# Reading a minibinder interface on a viral thymidine kinase

The starting design is a 67-residue, three-helix minibinder that rests mainly through its first and third helices on a thymidine kinase from a viral metagenome.

Target sequence: MSLELIIGPMFAGKTSALQSIIRRHEALGMKCAVYKPMSDTRYGKDFYMYSHDQSKVSALPVKYLTTHQEYEPYTISKLIVIEEGQFFDDLHEFVLKAVERDGKHVVVAGLDGDYFRKPFGQILQLIPLADRVTKLTSLCKACGDGTIGLFSFRTNKSKETVEVGGSEAYIPLCRKHYITYSESLDRDEPLPTRQETLADLPTMSLPWQTRLDTCQT

Starting binder: QEMTAMEKFERFYDLYYDFKKNGGTQEDINELKDLKRKIIKWLKENGYEYEPMESLLQQMFRANEKQ

Backbone model:
């Protein structure tokens, strides 16, 4: 019995990490139950979990996790995998029973923060239960030079915490660019280009270089 | 036009939970049965090798049928 969490922003490789775990367990002949939210339309609505490179693994699209504790594939599986765990309102209840009563190995991937950087769903509630927590990062699209991307930025003005869209709707940003892009969006101004964003940064606090360490502050 | 397989699965889920909570009619059971059959047919025709999926649909259908 165990709980592993894989958290971080969009484009951090969480889905690829899940797929690697699933494939390794299946290679040992272990049965896996794989769940995704029924609302997931990132690569079209279907019965697969897709990585960013569009590798796919079969997954069950579900609305509620706890019902599935009565049925296959849950009952026959040693490994339970949950993608996009932030969208399940019964996540904590499901995981607690799966690990501590049913003796399952559970891996949950999801967003730890929403696009306003507030806690997302029940993901953070799982941290006290976890045997392991891995926070992954992406690369800042605005820097474009390998600088770490910490945050998912939504390029439209919607204030909803859930937004359906493709990769064009969201970009990974470092802290500095997240702040400047958020300020531009709040003022109804065009989003800056990569070069404009670097030029617009406050000079008094950042002796700018175009290197990775410039976005660590 | 006819619903996609995923739309049928979403409808199946909605009917399953409504029937479980509130009860239902023979027409609801007939719709669940029809949706289950069409989803399974689509999965087989499209080469989906997710063996638990058919078993899941049958288990959920039978749970409501017994209610």
């Amino acid at each position: 019995m165990s709980l592993e969490l894989i958290i971080g922003p969009m484009f951090a490789g969480k889905t690829s990490a899940l797929q690697s775990i699933i494939r390794r367990h299946e290679a040992l002949g272990m049965k896996c139950a794989v769940y995704k939210p029924m609302s997931d339309t990132r690569y079209g609505k279907d019965f697969y979990m897709y990585s960013h490179d569009q590798s796919k693994v079969s997954a069950l699209p579900v609305k509620y996790l706890t019902t599935h504790q009565e049925y296959e594939p849950y009952t026959i599986s040693k490994l339970i995998v949950i993608e996009e765990g932030q969208f399940f309102d019964d996540l904590h209840e499901f995981v607690l029973k799966a690990v501590e009563r049913d003796g399952k190995h559970v891996v949950v991937a999801g967003l730890d923060g929403d696009y306003f950087r507030k806690p997302f769903g029940q993901i953070l509630q799982l941290i006290p239960l976890a045997d392991r927590v891995t926070k992954l990062t992406s690369l800042c699209k605005a820097c474009g030079d390998g600088t770490i991307g910490l945050f998912s930025f939504r390029t439209n003005k919607s204030k909803e915490t859930v937004e359906v869209g493709g990769s064009e709707a969201y970009i990974p940003l470092c802290r500095k660019h997240y702040i400047t892009y958020s300020e531009s969006l709040d003022r109804d101004e065009p989003l800056p280009t990569r070069q404009e964003t670097l030029a617009d940064l406050p000079t008094m606090s950042l002796p700018w270089q175009t290197r990775l360490d410039t976005c660590q502050t | 036009q006819e619903m996609t397989a995923m739309e049928k699965f979403e409808r199946f889920y909605d009917l399953y939970y409504d029937f479980k909570k509130n009860g239902g009619t023979q027409e609801d059971i007939n719709e669940l049965k029809d949706l289950k059959r069409k989803i399974i047919k689509w999965l087989k025709e499209n080469g989906y090798e997710y063996e638990p999926m058919e078993s899941l649909l049958q288990q959920m259908f039978r749970a409501n049928e017994k209610q």

On binder helix 1, Met6 and Phe9 lie against target Pro61, Tyr13 covers target Met38 and Val62, and Asp14 pairs with target Lys63. Helix 2 and the following loop meet target Phe47, while helix 3 runs over target Leu60, Tyr71 and Pro73. All structures and binding effects here are model predictions, and experiments might show otherwise.

## Mutant 1

Q: What do Glu10His, Tyr48Arg and Pro52Ser together do to the starting binder?

A: They are predicted to be severely damaging. The original residues form a salt bridge to target Lys45 and touch target Phe47, Tyr48 and Pro73. The mutant cannot be placed reliably, and no single substitution can be blamed.

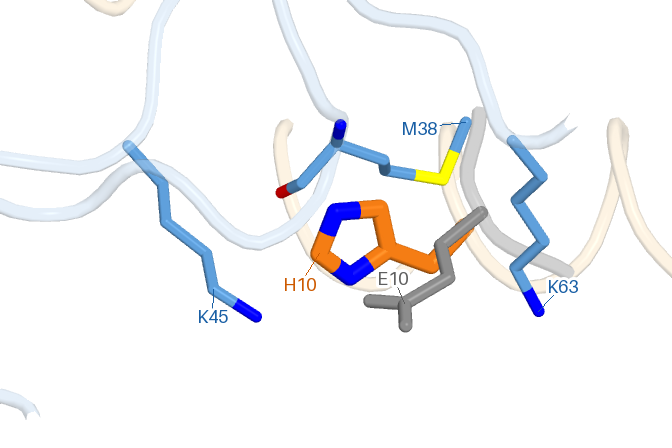
Glu10His is overlaid on the earlier pose near target Met38, Lys45 and Lys63, with the old side chain gray, the new orange and target residues blue. In every panel, a dashed line is a polar contact in that particular model; the discussion ignores those that don't recur across predictions.

## Mutant 2

Q: How does Asp14Gln, in helix 1, fare?

A: The prediction is highly damaging, with no dependable binding pose. Neutral glutamine cannot replace the salt bridge to target Lys63, which suggests that this charge pair anchors the helix.

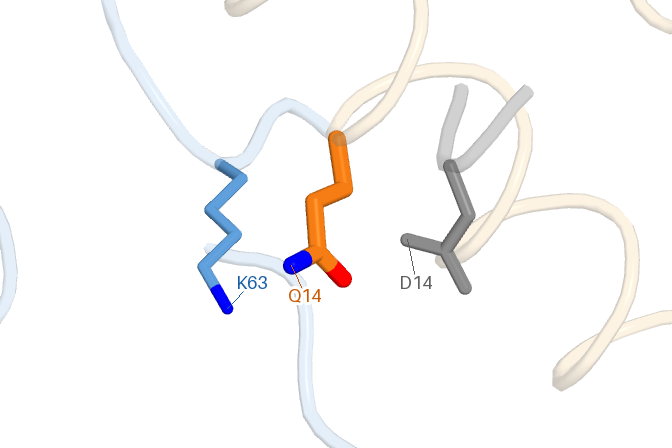
Asp14Gln is shown beside target Lys63.

## Mutant 3

Q: What follows from Met53Leu in helix 3?

A: It is predicted to be advantageous and becomes the current lead. Both side chains touch target Phe47 and Leu60, so branched leucine may simply fit better in this setting. Binder Tyr48 also gains a hydrogen bond to the target Phe47 backbone.

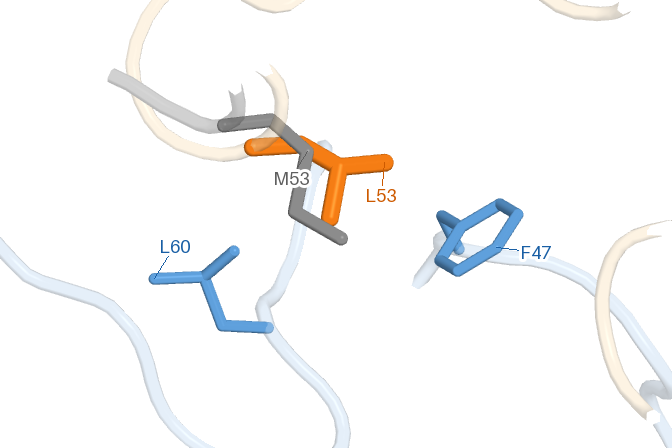
Met53Leu is shown with target Phe47 and Leu60.

## Mutant 4

Q: Does Lys20Arg, which keeps the positive charge, matter?

A: It is predicted to be tolerated, with little change, and is not kept. Lysine pairs with target Glu70 from helix 1, whereas arginine finds no lasting partner, so that salt bridge appears dispensable.

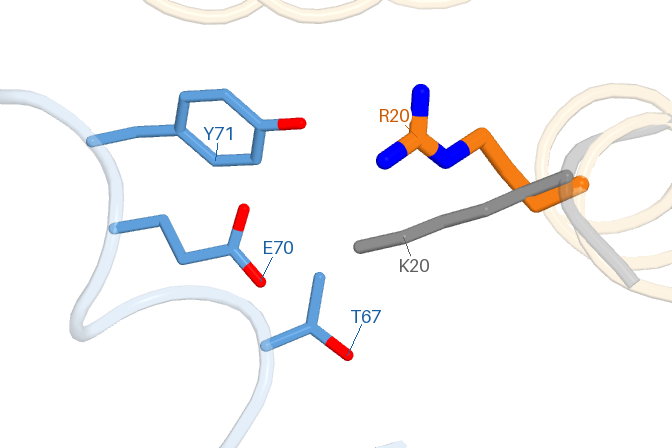
Lys20Arg is shown near target Thr67, Glu70 and Tyr71.

## Mutant 5

Q: What happens with Phe9His in helix 1?

A: This substitution is predicted to be very damaging. Phenylalanine lies against target Met38, Phe47 and Pro61, while the mutant has no convincing pose. A polar ring probably suits this nonpolar patch poorly.

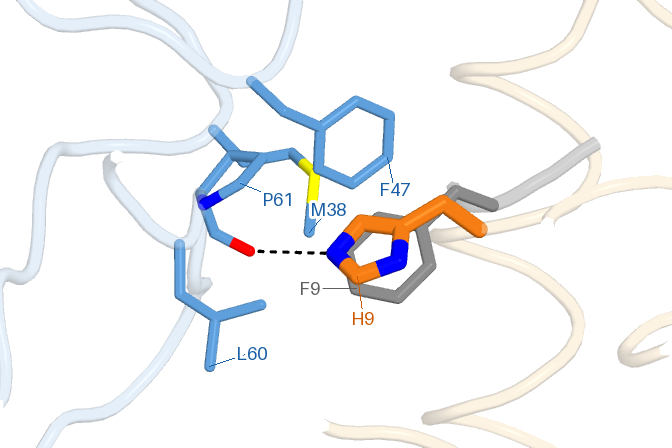
Phe9His is shown among target Met38, Phe47, Leu60 and Pro61.

## Mutant 6

Q: How does Phe9Leu fare at the same site?

A: Predicted to be advantageous, it joins Met53Leu in the current lead. Leucine gives up target Phe47 but keeps Met38 and Pro61, and binder Tyr13 gains a hydrogen bond to the target Pro61 backbone. A smaller hydrophobic side chain may let its neighbor settle.

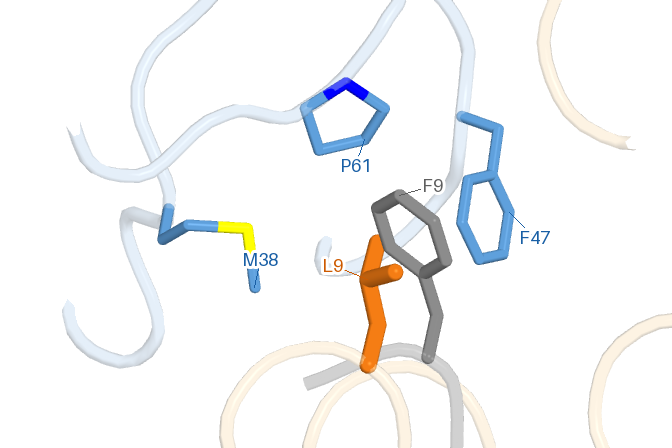
Phe9Leu is shown with target Met38, Phe47 and Pro61.

## Mutant 7

Q: What comes of combining Tyr13Phe, Pro52Leu and Ala63Trp?

A: The trio is predicted to be strongly damaging. Binder Phe13 lacks the hydroxyl that bonds to target Pro61. In binder helix 3, Leu52 adds contact with target Leu60, while Trp63 loses alanine's contact with target Tyr71. Their effects cannot be separated here.

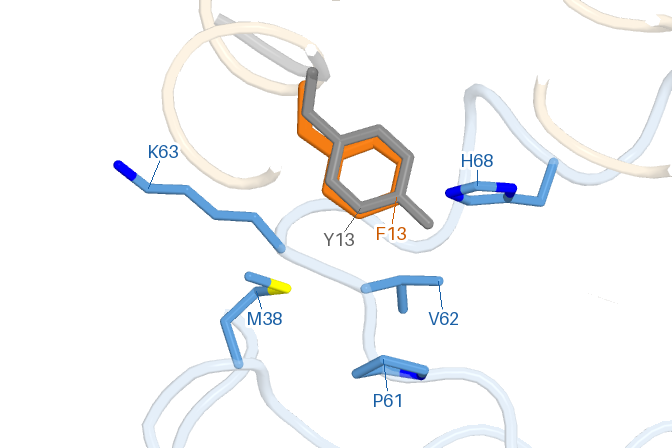
Tyr13Phe is shown with target Met38, Pro61, Val62, Lys63 and His68.

## Mutant 8

Q: How do Met6Tyr, Tyr13Leu and Trp42Tyr compare with the current lead?

A: They are predicted to be severely damaging. Binder Tyr6 gains a hydrogen bond to the target Met38 backbone, but binder Leu13 retains only target Lys63, and binder Tyr42 lets go of target Phe47. The lost packing plausibly outweighs the new bond.

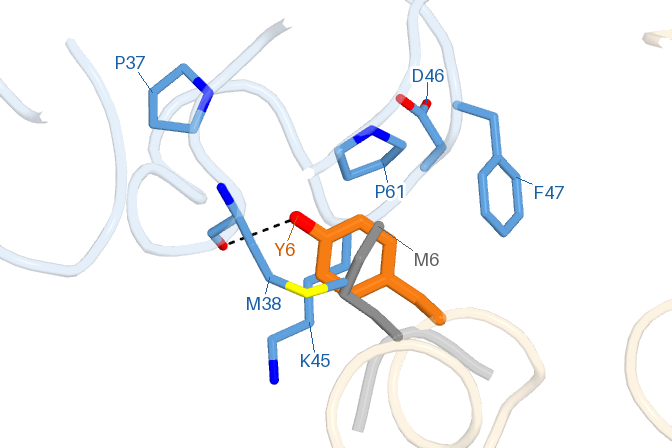
Met6Tyr is shown near target Met38, Lys45, Asp46, Phe47 and Pro61.

## Mutant 9

Q: What does Tyr16His do in helix 1?

A: The prediction hardly moves, so it is tolerated but not adopted. Histidine loses target Thr67 yet still touches and hydrogen-bonds to target Tyr71, which may be all this position needs.

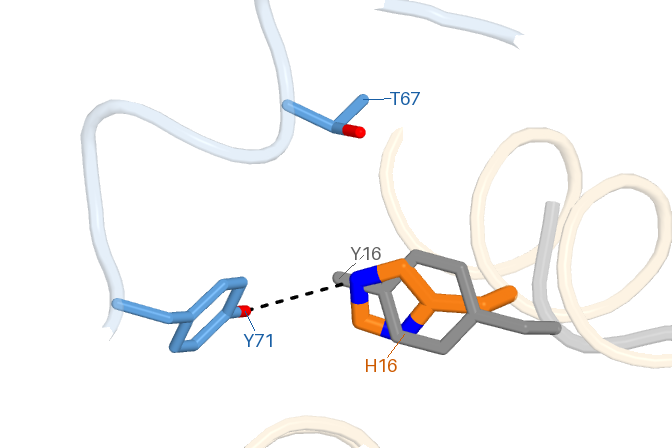
Tyr16His is shown beside target Thr67 and Tyr71.

## Mutant 10

Q: What is the effect of Pro52Val, early in helix 3?

A: It is predicted to be highly damaging. Valine keeps target Pro73 and adds Leu60, so local contacts do not explain the result. Farther off, helix 1 loses some packing, including binder Leu9 against target Pro61.

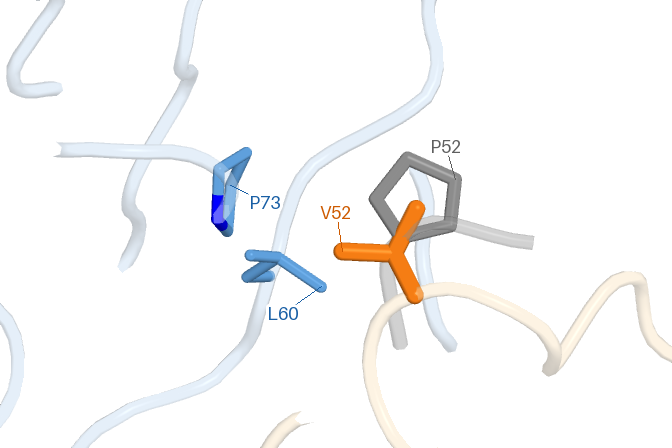
Pro52Val is shown with target Leu60 and Pro73.

## Mutant 11

Q: How does the binder respond to Leu9Glu, Asp14Lys and Gly47Leu?

A: The set is predicted to be very damaging, leaving no reliable pose. Binder Glu9 would bring charge to nonpolar target Met38 and Pro61, and binder Lys14 would face the like charge of target Lys63. Either could be responsible, as could replacing the loop glycine, which only grazes target Tyr48.

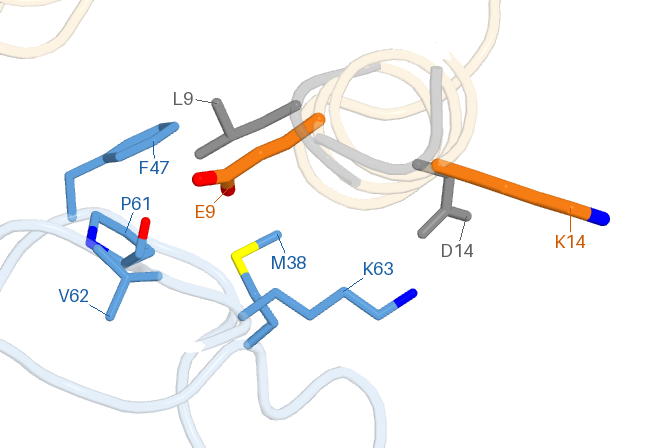
Leu9Glu and Asp14Lys are overlaid on the earlier pose near target Met38, Pro61 and Lys63.

## Mutant 12

Q: Where do Leu9Ala, Tyr48Arg and Leu56Tyr take the design?

A: Together they are predicted to be damaging, and the pose shifts. Binder Ala9 scarcely reaches target Met38, and binder Arg48 keeps target Phe47 but loses target Tyr48. Binder Tyr56 adds a hydrogen bond to the target Thr67 backbone, apparently too little to offset the thinner packing.

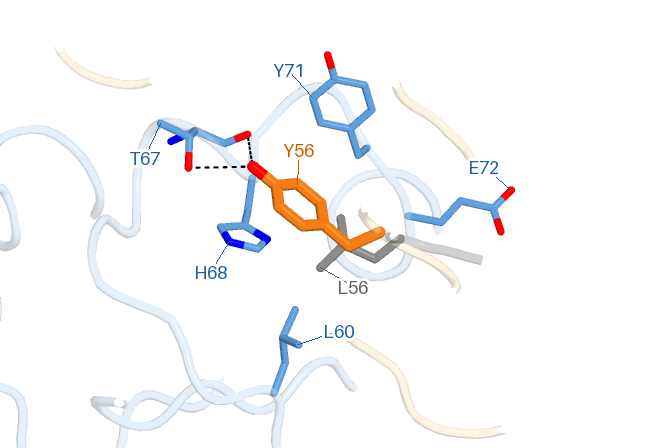
Leu56Tyr is shown near target Thr67, His68 and Tyr71.

## Mutant 13

Q: What does Tyr13Phe do alone?

A: It is predicted to be strongly damaging. The ring still meets target Met38, Val62 and Lys63, but both packing and hydrogen bonding to target Pro61 disappear. Since only a hydroxyl is removed, that backbone bond probably matters greatly, and its loss could suffice to explain mutant 7.

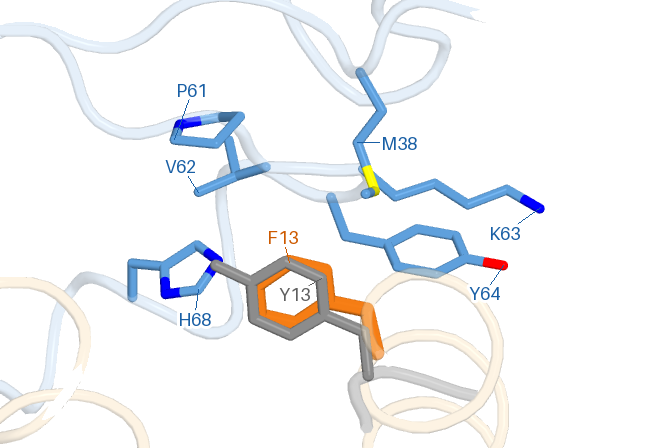
Tyr13Phe is shown among target Met38, Pro61, Val62, Lys63 and His68.

## Mutant 14

Q: What does Leu56Tyr do alone in helix 3?

A: It is predicted to be tolerated, making no real difference, and the current lead stands. Either residue rests on target His68 and Tyr71. This points to Leu9Ala, Tyr48Arg or the combination as the trouble in mutant 12.

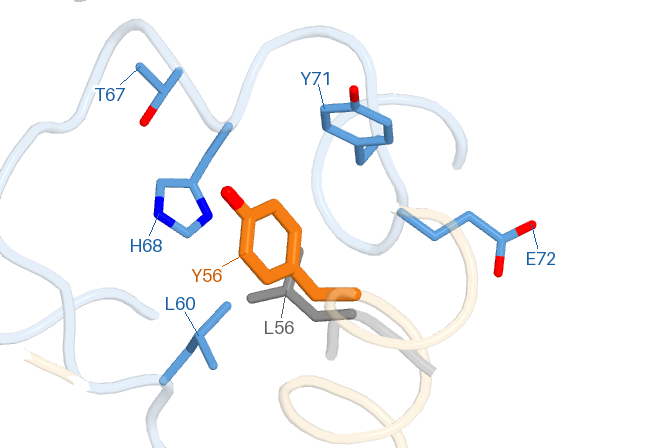
Leu56Tyr is shown with target Leu60, His68 and Tyr71.

## Mutant 15

Q: What results from Tyr17Leu, Gly47Asn and Pro52Val?

A: A severely damaging effect is predicted, with no trustworthy pose. Binder Tyr17 normally touches target Lys63 and Tyr64 and makes a hydrogen bond to target Thr67 that leucine's side chain cannot. That may contribute, but the loop glycine and the proline change too.

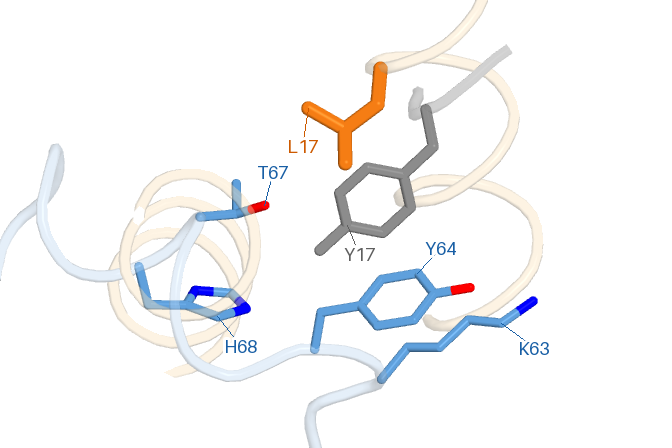
Tyr17Leu is overlaid on the earlier pose near target Lys63, Tyr64, Thr67 and His68.

## Mutant 16

Q: What results from Tyr16His, Pro52Val and Leu53Met?

A: The combination is predicted to be advantageous and becomes the current lead. Binder His16 keeps the bond to target Tyr71, binder Val52 touches target Leu60 as well as Pro73, and the restored binder Met53 stays on target Phe47 and Leu60. Individually, histidine is neutral, valine very damaging, and methionine inferior to leucine in the starting design. Perhaps adjacent positions 52 and 53 share target Leu60 better as valine and methionine, though no mutant isolates that pair.

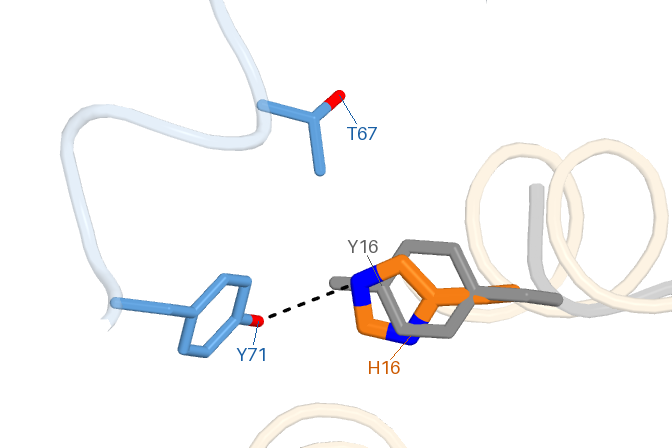
Tyr16His is shown with target Thr67 and Tyr71.

## What the target wants from a binder

Mutant 16 is the best design overall, predicted to bind far better than the start, from which it differs by Phe9Leu, Tyr16His and Pro52Val.

Final binder: QEMTAMEKLERFYDLHYDFKKNGGTQEDINELKDLKRKIIKWLKENGYEYEVMESLLQQMFRANEKQ

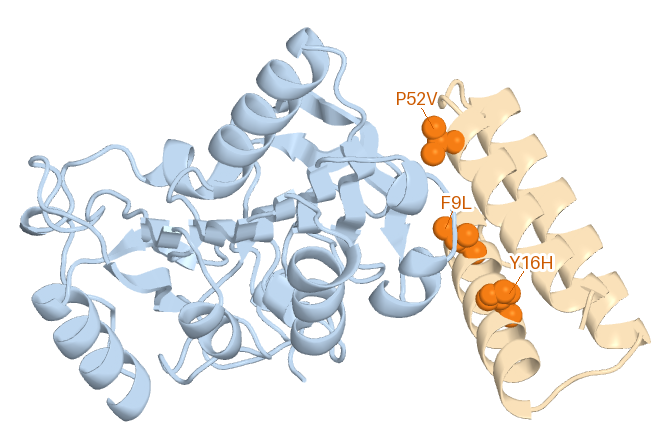
The final complex shows the target in pale blue and the binder in pale orange, with side chains that differ from the start as orange spheres.

The predictions favor three features on binder helix 1: a medium-sized hydrophobic residue at position 9 against target Met38, a tyrosine at 13 bonding to the target Pro61 backbone, and an aspartate at 14 facing target Lys63. The modelled interface also uses nonpolar or aromatic side chains at binder positions 6, 42, 43, 48 and 53 to surround target Phe47.

There is more freedom near target Glu70 and Tyr71, where binder position 16 accepts tyrosine or histidine, 20 lysine or arginine, and 56 leucine or tyrosine.

The predictions argue against polarity at binder position 9, removing the hydroxyl at 13, or losing the negative charge at 14. They also favor judging positions together, since binder Val52 fares well alongside His16 and Met53 but poorly alongside Tyr16 and Leu53.